The target was bacterial dihydrofolate reductase, the enzyme that makes tetrahydrofolate. Its site combined helices and loops, with aromatic patches among polar side chains.

Target sequence: MILSLIYARSENHVIGRDGKLPWRLPEDFRHFKRTTLGHPIIMGRRTFEDHNAVLPGRTNIVLTRNPDFPFPGITARRTLDDALAPYRDTDEEVFIIGGAGLFAEAFPMADRVYETVVHAEVEGDVVLSAFDFSGWNHEVLMEHPVDERHEIGFTVTRRSRMSHE

Starting 78-residue minibinder: SEIKSIEVKENPEYYYLEVVTEDGVKYFPLPKSKLESISVSDLLDRIARFIEEEHFDAIREALRKFYREQGMPEELIK

Computed backbone of the complex, before any changes:
Amino acid sequence: MILSLIYARSENHVIGRDGKLPWRLPEDFRHFKRTTLGHPIIMGRRTFEDHNAVLPGRTNIVLTRNPDFPFPGITARRTLDDALAPYRDTDEEVFIIGGAGLFAEAFPMADRVYETVVHAEVEGDVVLSAFDFSGWNHEVLMEHPVDERHEIGFTVTRRSRMSHE
Amino acid sequence: SEIKSIEVKENPEYYYLEVVTEDGVKYFPLPKSKLESISVSDLLDRIARFIEEEHFDAIREALRKFYREQGMPEELIK
């Protein structure tokens, strides 16, 4: 199993405001879709509700303590460990897509982090503490300037934990 | 792709929009507790990236009809 985190943050580490992103970046969303399509995605219940969508072409896994959380097109699990268990002995890439608490819980066991940095400081009510990437490999996947559809530029990187022998 | 149906359905905690096309089914949940705090326009802004541009007007009209049926004020229906 490859455990991956995927998120976008501002320079001041904001990842959300009022249940949505404080920016609109179509090409960052295309990156998110392309990267996660065909893979399991794991999210907290608040993140599920804030999306207002079951994401097509992906196994949507929602973490909730409610055993009667039935919704068409999702799989409910109680804990991160329960959500990961079916994938541990597979070659699957599994994505954590939010929120901040789940990113923090998953980071110690993560193999990859897809980080979009939006080139601005913004106000928001969801902040993600900086992760320590010491000893990680990194690769710039995209640099996107300001353009007609993007009021703010951004950089997408993939950080990878070095294989342990 | 062509829309085959657009329906608002519900379970105990959610209203949800079901959009059936030739390519499959999409689901858009709205917590029942948030109906009076999220406008049609705000909901469309949240889901716009997940819908095809050609379906936007049909989805907006379905949501407006649903909000009117729920007795929502015009500020939320706009």

The binder's third strand paired with the backbone of target Val54, while its first helix reached target Phe29. All structures and binding effects here came from calculation rather than experiment. Each variant was built on the current lead, initially the starting design.

Glutamate in place of Tyr14, threonine in place of Pro29 and valine in place of Arg49 gave a large predicted loss. No reliable complex emerged, perhaps because both replaced rings had rested against target Phe48 and Phe71.

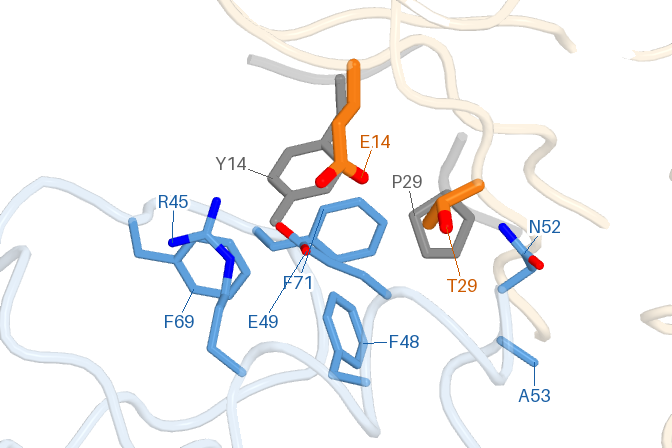
Glutamate in place of Tyr14 and threonine in place of Pro29 (old gray, new orange), near target Phe48 and Phe71 (blue). The close-ups each come from a single predicted structure, whose polar contacts are dashed; the text goes by what most predictions agree on, which may be fewer bonds.

With alanine in place of Phe28, phenylalanine in place of Lys34 and leucine in place of Ile47, computed binding fell sharply. Ala28 still met target Ala53, but position 47 lost steady contact with target Asn52, and binder Pro29 lost its hydrogen bond there.

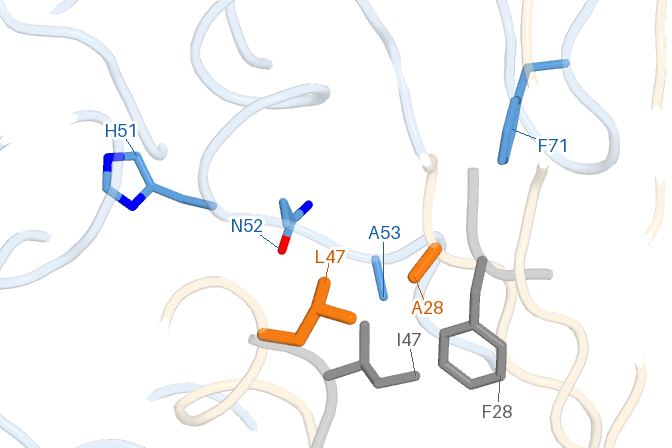
Alanine in place of Phe28 and leucine in place of Ile47, near target Asn52 and Ala53.

Alanine in place of Tyr27, glycine in place of Pro29 and phenylalanine in place of Leu43 made predicted binding much weaker. The binder's placement became uncertain. Stripping side chains that had covered target Val54 and Phe71 was a plausible cause.

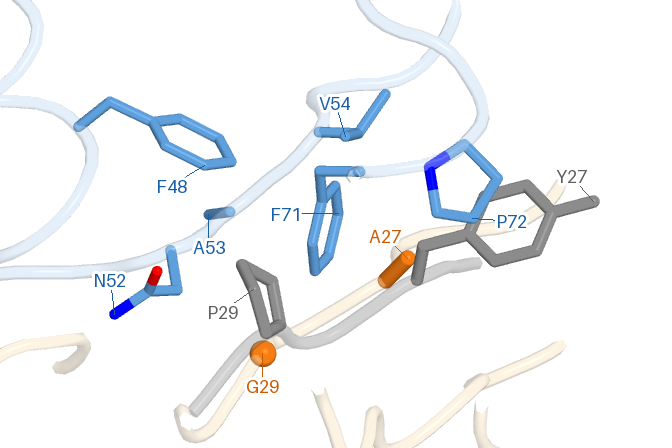
Alanine in place of Tyr27 and glycine in place of Pro29, near target Val54 and Phe71.

Leucine in place of Phe28, methionine in place of Ile47 and tyrosine in place of Arg49 brought a large predicted loss. Tyr49 added contacts with target Leu21 and Asp28, but binder Pro29 left target Ala53 and binder Leu43 left target Asn52. Peripheral gains apparently could not replace central packing.

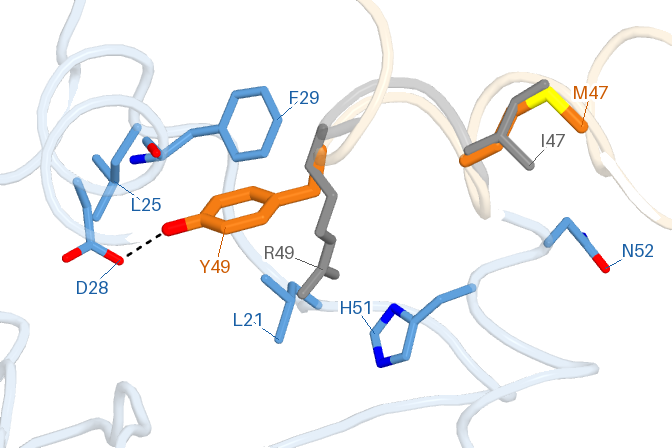
Tyrosine in place of Arg49 and methionine in place of Ile47, near target Asp28 and Asn52, with the old binder overlaid on the new pose.

For tyrosine in place of Glu13, tyrosine in place of Pro29 and lysine in place of Leu43, computed binding went far down. No dependable pose was found. Position 13 gave up the charge that had paired with target Arg45, and Tyr29 may have been too bulky.

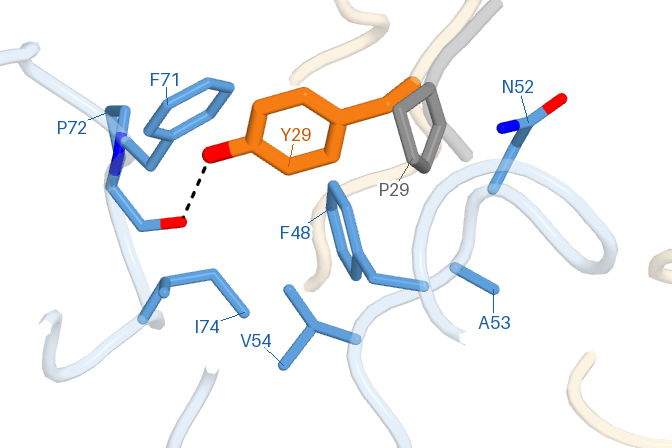
Tyrosine in place of Pro29, near target Phe48 and Phe71.

Aspartate in place of Asn11, methionine in place of Tyr14 and lysine in place of Arg49 greatly weakened predicted binding. The arrangement was unresolved, though methionine lacks the hydroxyl with which Tyr14 had hydrogen-bonded to target Arg45 and Glu49.

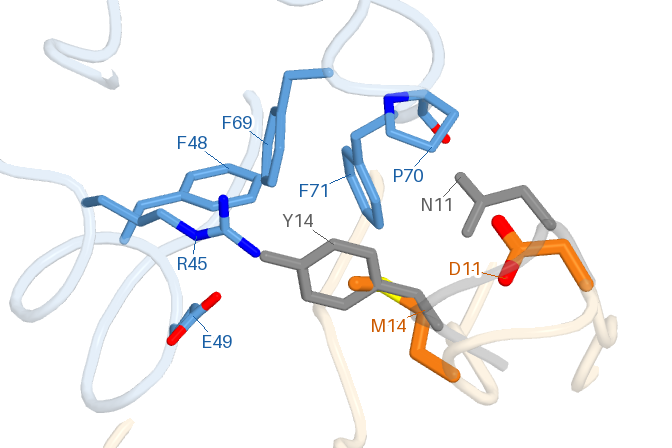
Methionine in place of Tyr14 and aspartate in place of Asn11, near target Arg45 and Pro70.

Isoleucine in place of Lys4, leucine in place of Pro29 and glutamate in place of Arg49 produced a predicted gain, and all three entered the current lead. Leu29 kept proline's contacts with target Phe48, Asn52, Ala53 and Phe71 and added a backbone-to-backbone hydrogen bond with Asn52. Proline has no backbone NH to donate, so better strand pairing was a likely reason, although this change was not isolated. Ile4 made no lasting contact, and position 49 stayed against target Phe29.

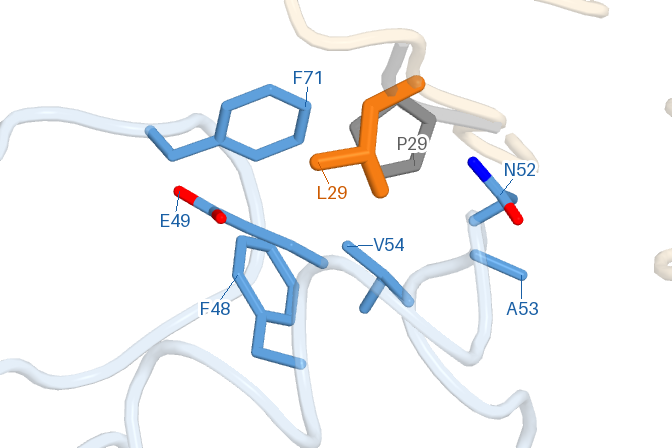
Leucine in place of Pro29, near target Phe48, Asn52 and Phe71.

Tryptophan in place of Lys26, leucine in place of Phe28 and serine in place of Arg46 sent computed binding steeply down. No convincing complex remained. Serine was probably too short to reach the backbone of target Gly19, as Arg46 had.

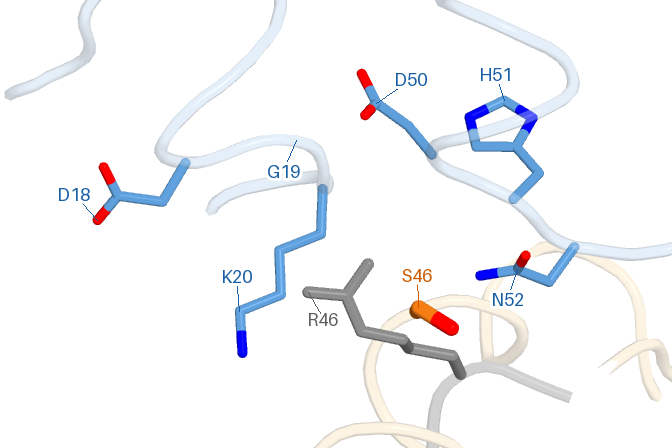
Serine in place of Arg46, near target Asp18 and Gly19.

Aspartate in place of Glu13, serine in place of Ala48 and lysine in place of Phe50 left predicted binding about the same, and were not kept. Asp13 preserved the salt bridge to target Arg45. New hydrogen bonds, from Ser48 to target Arg24 and from Lys50 to the backbone of target His51, may have offset losing the ring and its contact with target Pro56.

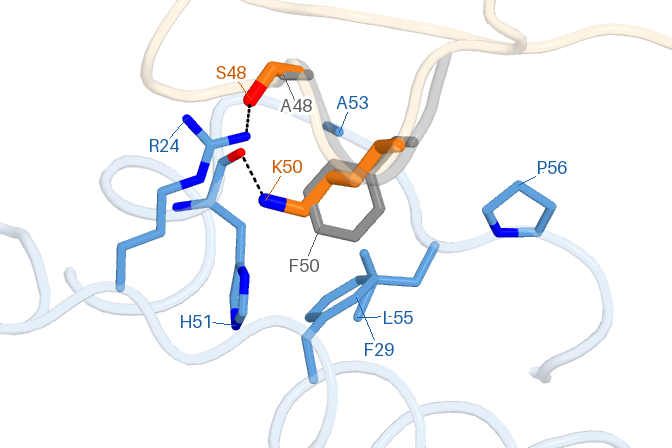
Lysine in place of Phe50 and serine in place of Ala48, near target Arg24 and His51.

A variant with lysine in place of Glu13, lysine in place of Leu29 and serine in place of Glu49 showed a large predicted loss. Lys13 switched from target Arg45 to target Glu49 and Asp68, and binder Tyr14 lost its hydrogen bonds. Lys29 kept the backbone pairing, but its charge probably suited the aromatic surroundings poorly.

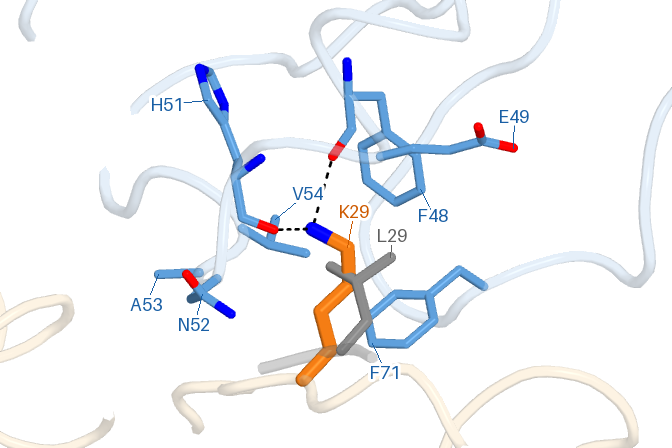
Lysine in place of Leu29, near target Phe48, His51 and Phe71.

With tryptophan in place of Tyr27, lysine in place of Leu29 and alanine in place of Pro31, predicted binding was far weaker. Trp27 traded target Phe71 for Gly73, and Ala31 no longer reached target Glu49. Binder Tyr14 again lost its hydrogen bonds, suggesting that the shared Lys29 disturbed it.

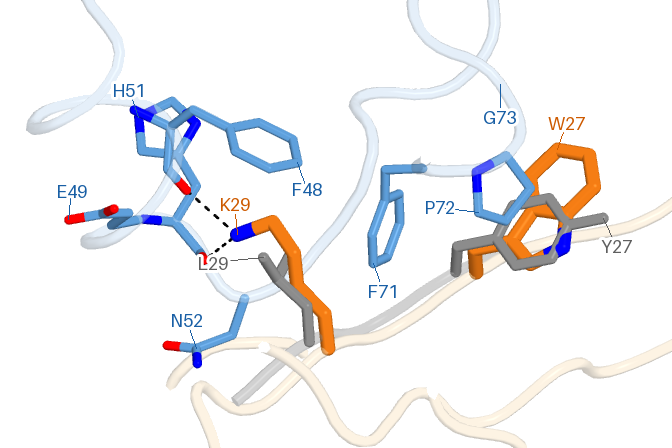
Lysine in place of Leu29 and tryptophan in place of Tyr27, near target Phe71 and Gly73.

Lysine in place of Glu13, glutamine in place of Ile47 and lysine in place of Arg68 caused a heavy predicted loss. The binder could not be placed reliably. Arg68 had made no stable contact, so charge reversal beside target Arg45 and altered packing at target Asn52 were likelier causes.

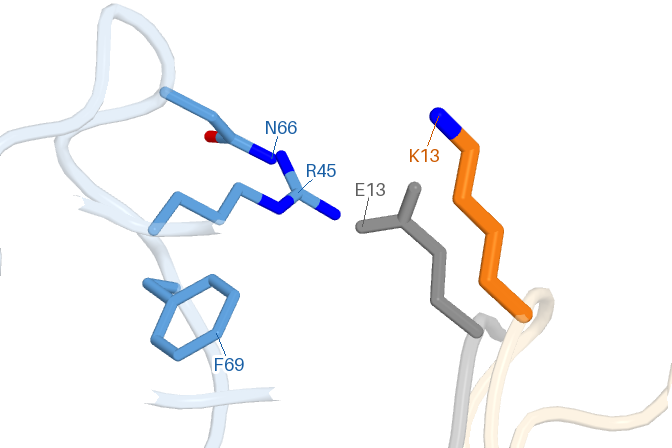
Lysine in place of Glu13, near target Arg45.

Phenylalanine in place of Tyr14, alanine in place of Leu30 and lysine in place of Glu49 lowered computed binding greatly. Phe14 kept the ring contacts but lost the hydrogen bonds to target Arg45 and Glu49, and binder Pro31 slipped off the latter. The hydroxyl probably mattered, though shrinking Leu30, which only grazed the target, might also have loosened the binder's fold.

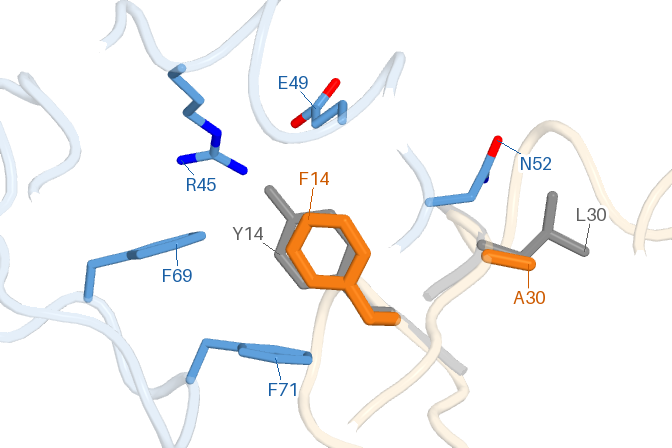
Phenylalanine in place of Tyr14 and alanine in place of Leu30, near target Arg45, Glu49 and Asn52.

With aspartate in place of Glu13, glutamine in place of Glu49 and tyrosine in place of Phe50, computed binding went up, and this variant became the current lead. Tyr50 retained the ring's contacts with target Phe29, Ala53, Leu55 and Pro56 and added a hydrogen bond to target His51. That bond may explain the gain, but Asp13 and Gln49, which kept their partners, could also have contributed.

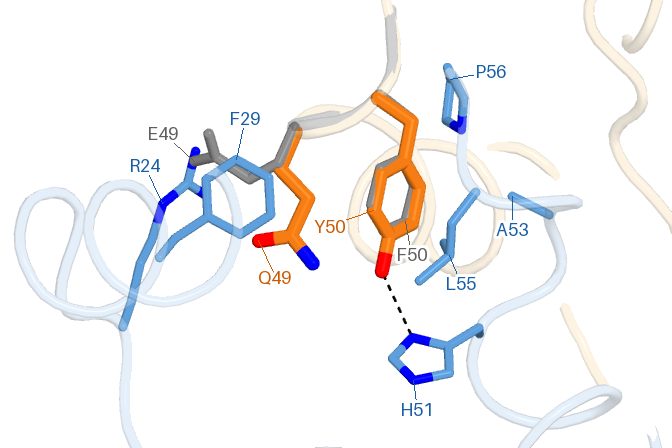
Tyrosine in place of Phe50 and glutamine in place of Glu49, near target Phe29 and His51.

Tyrosine in place of Phe28, arginine in place of Ile47 and arginine in place of Gln49 led to much weaker predicted binding. No trustworthy pose resulted. A long, charged arginine may have fitted badly where compact Ile47 had met target Asn52.

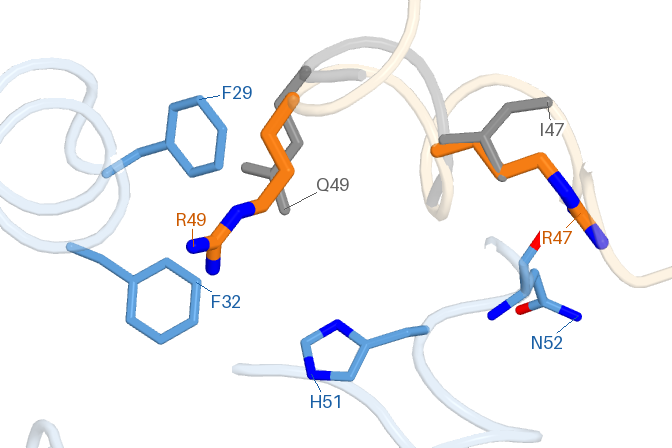
Arginine in place of both Gln49 and Ile47, near target Phe29 and Asn52, with the variant overlaid on the earlier pose.

Valine in place of Tyr27, tyrosine in place of Leu29 and arginine in place of Tyr50 gave a large predicted loss. The binding geometry was uncertain, but rings that had covered target Pro72 and Leu55 were gone, and position 29 was possibly crowded.

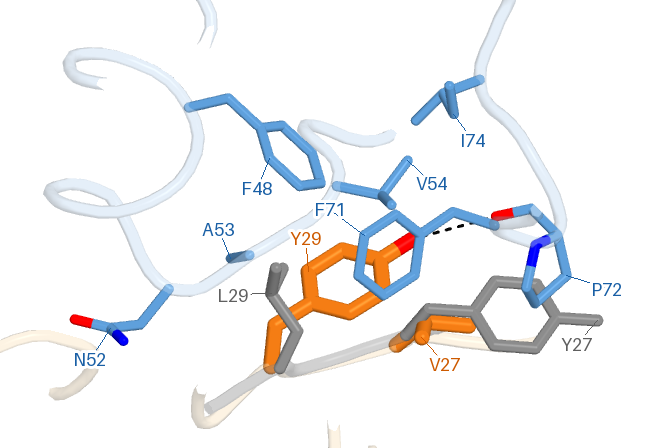
Tyrosine in place of Leu29 and valine in place of Tyr27, near target Phe71 and Pro72.

Combining asparagine in place of Tyr27, tyrosine in place of Leu29 and serine in place of Ile47 drove computed binding far down. The complex was poorly defined. The smaller polar residues presumably could not reproduce the packing against target Val54 and Asn52.

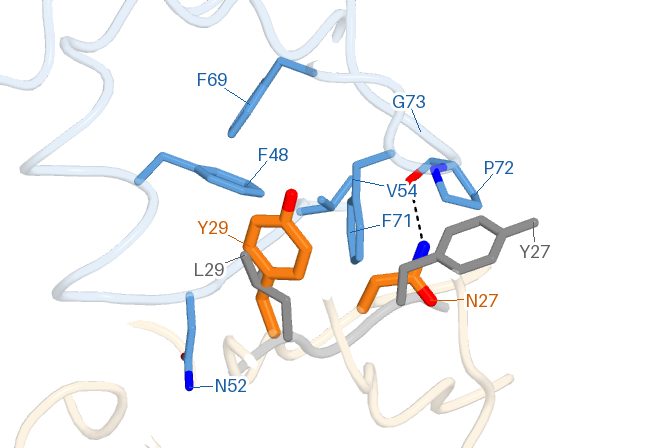
Tyrosine in place of Leu29 and asparagine in place of Tyr27, near target Val54 and Phe71.

With glutamate in place of Asp13, glutamate in place of Lys26 and arginine in place of Leu29, predicted binding was much weaker. No clear pose survived. Glutamate had served at position 13 before, so suspicion fell on Arg29 among the target's phenylalanines, or on losing Lys26 against target Pro56.

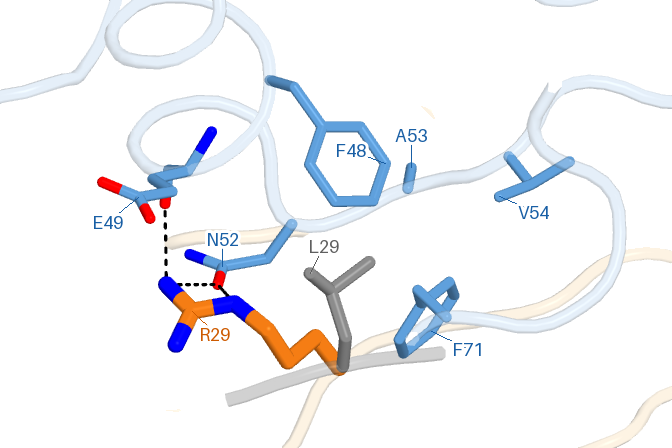
Arginine in place of Leu29, near target Phe48 and Phe71.

The best design carried Ile4, Asp13, Leu29, Gln49 and Tyr50, and its predicted binding was far stronger than the starting design's, with a confidently modelled interface.

Final sequence: SEIISIEVKENPDYYYLEVVTEDGVKYFLLPKSKLESISVSDLLDRIAQYIEEEHFDAIREALRKFYREQGMPEELIK

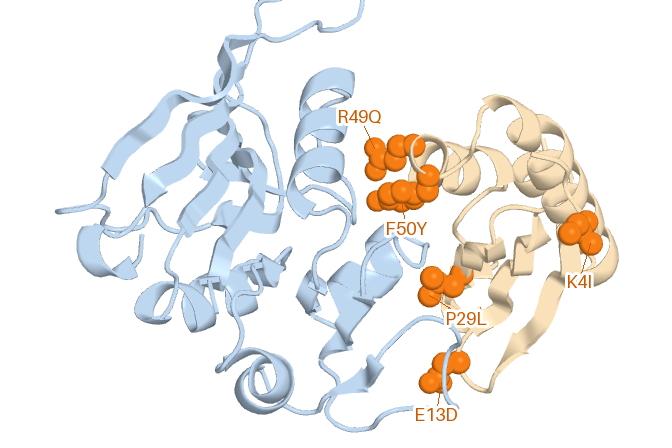
The whole final complex, with the target pale blue, the binder pale orange and side chains that differ from the start as orange spheres.

Overall, the predictions favored a binder strand paired with the backbone of target Asn52 and Val54, carrying tyrosine at 27 and leucine at 29 against the hydrophobic patch around target Phe71. They also favored an acidic residue at binder position 13 for target Arg45, and tyrosines at 14 and 50, whose rings packed while their hydroxyls found polar partners. Binder Phe28, Arg46 and Ile47 supplied supporting contacts worth keeping, and glutamine or glutamate at 49 was acceptable beside target Phe29.

Because changes always came in groups, the warnings are inferences. The predictions disfavored variants with a positive, aromatic or small residue at binder position 29, lysine at 13, or any tested replacement of Tyr14, Tyr27, Phe28 or Ile47. New hydrogen bonds accompanied predicted gains only when the existing packing stayed largely intact.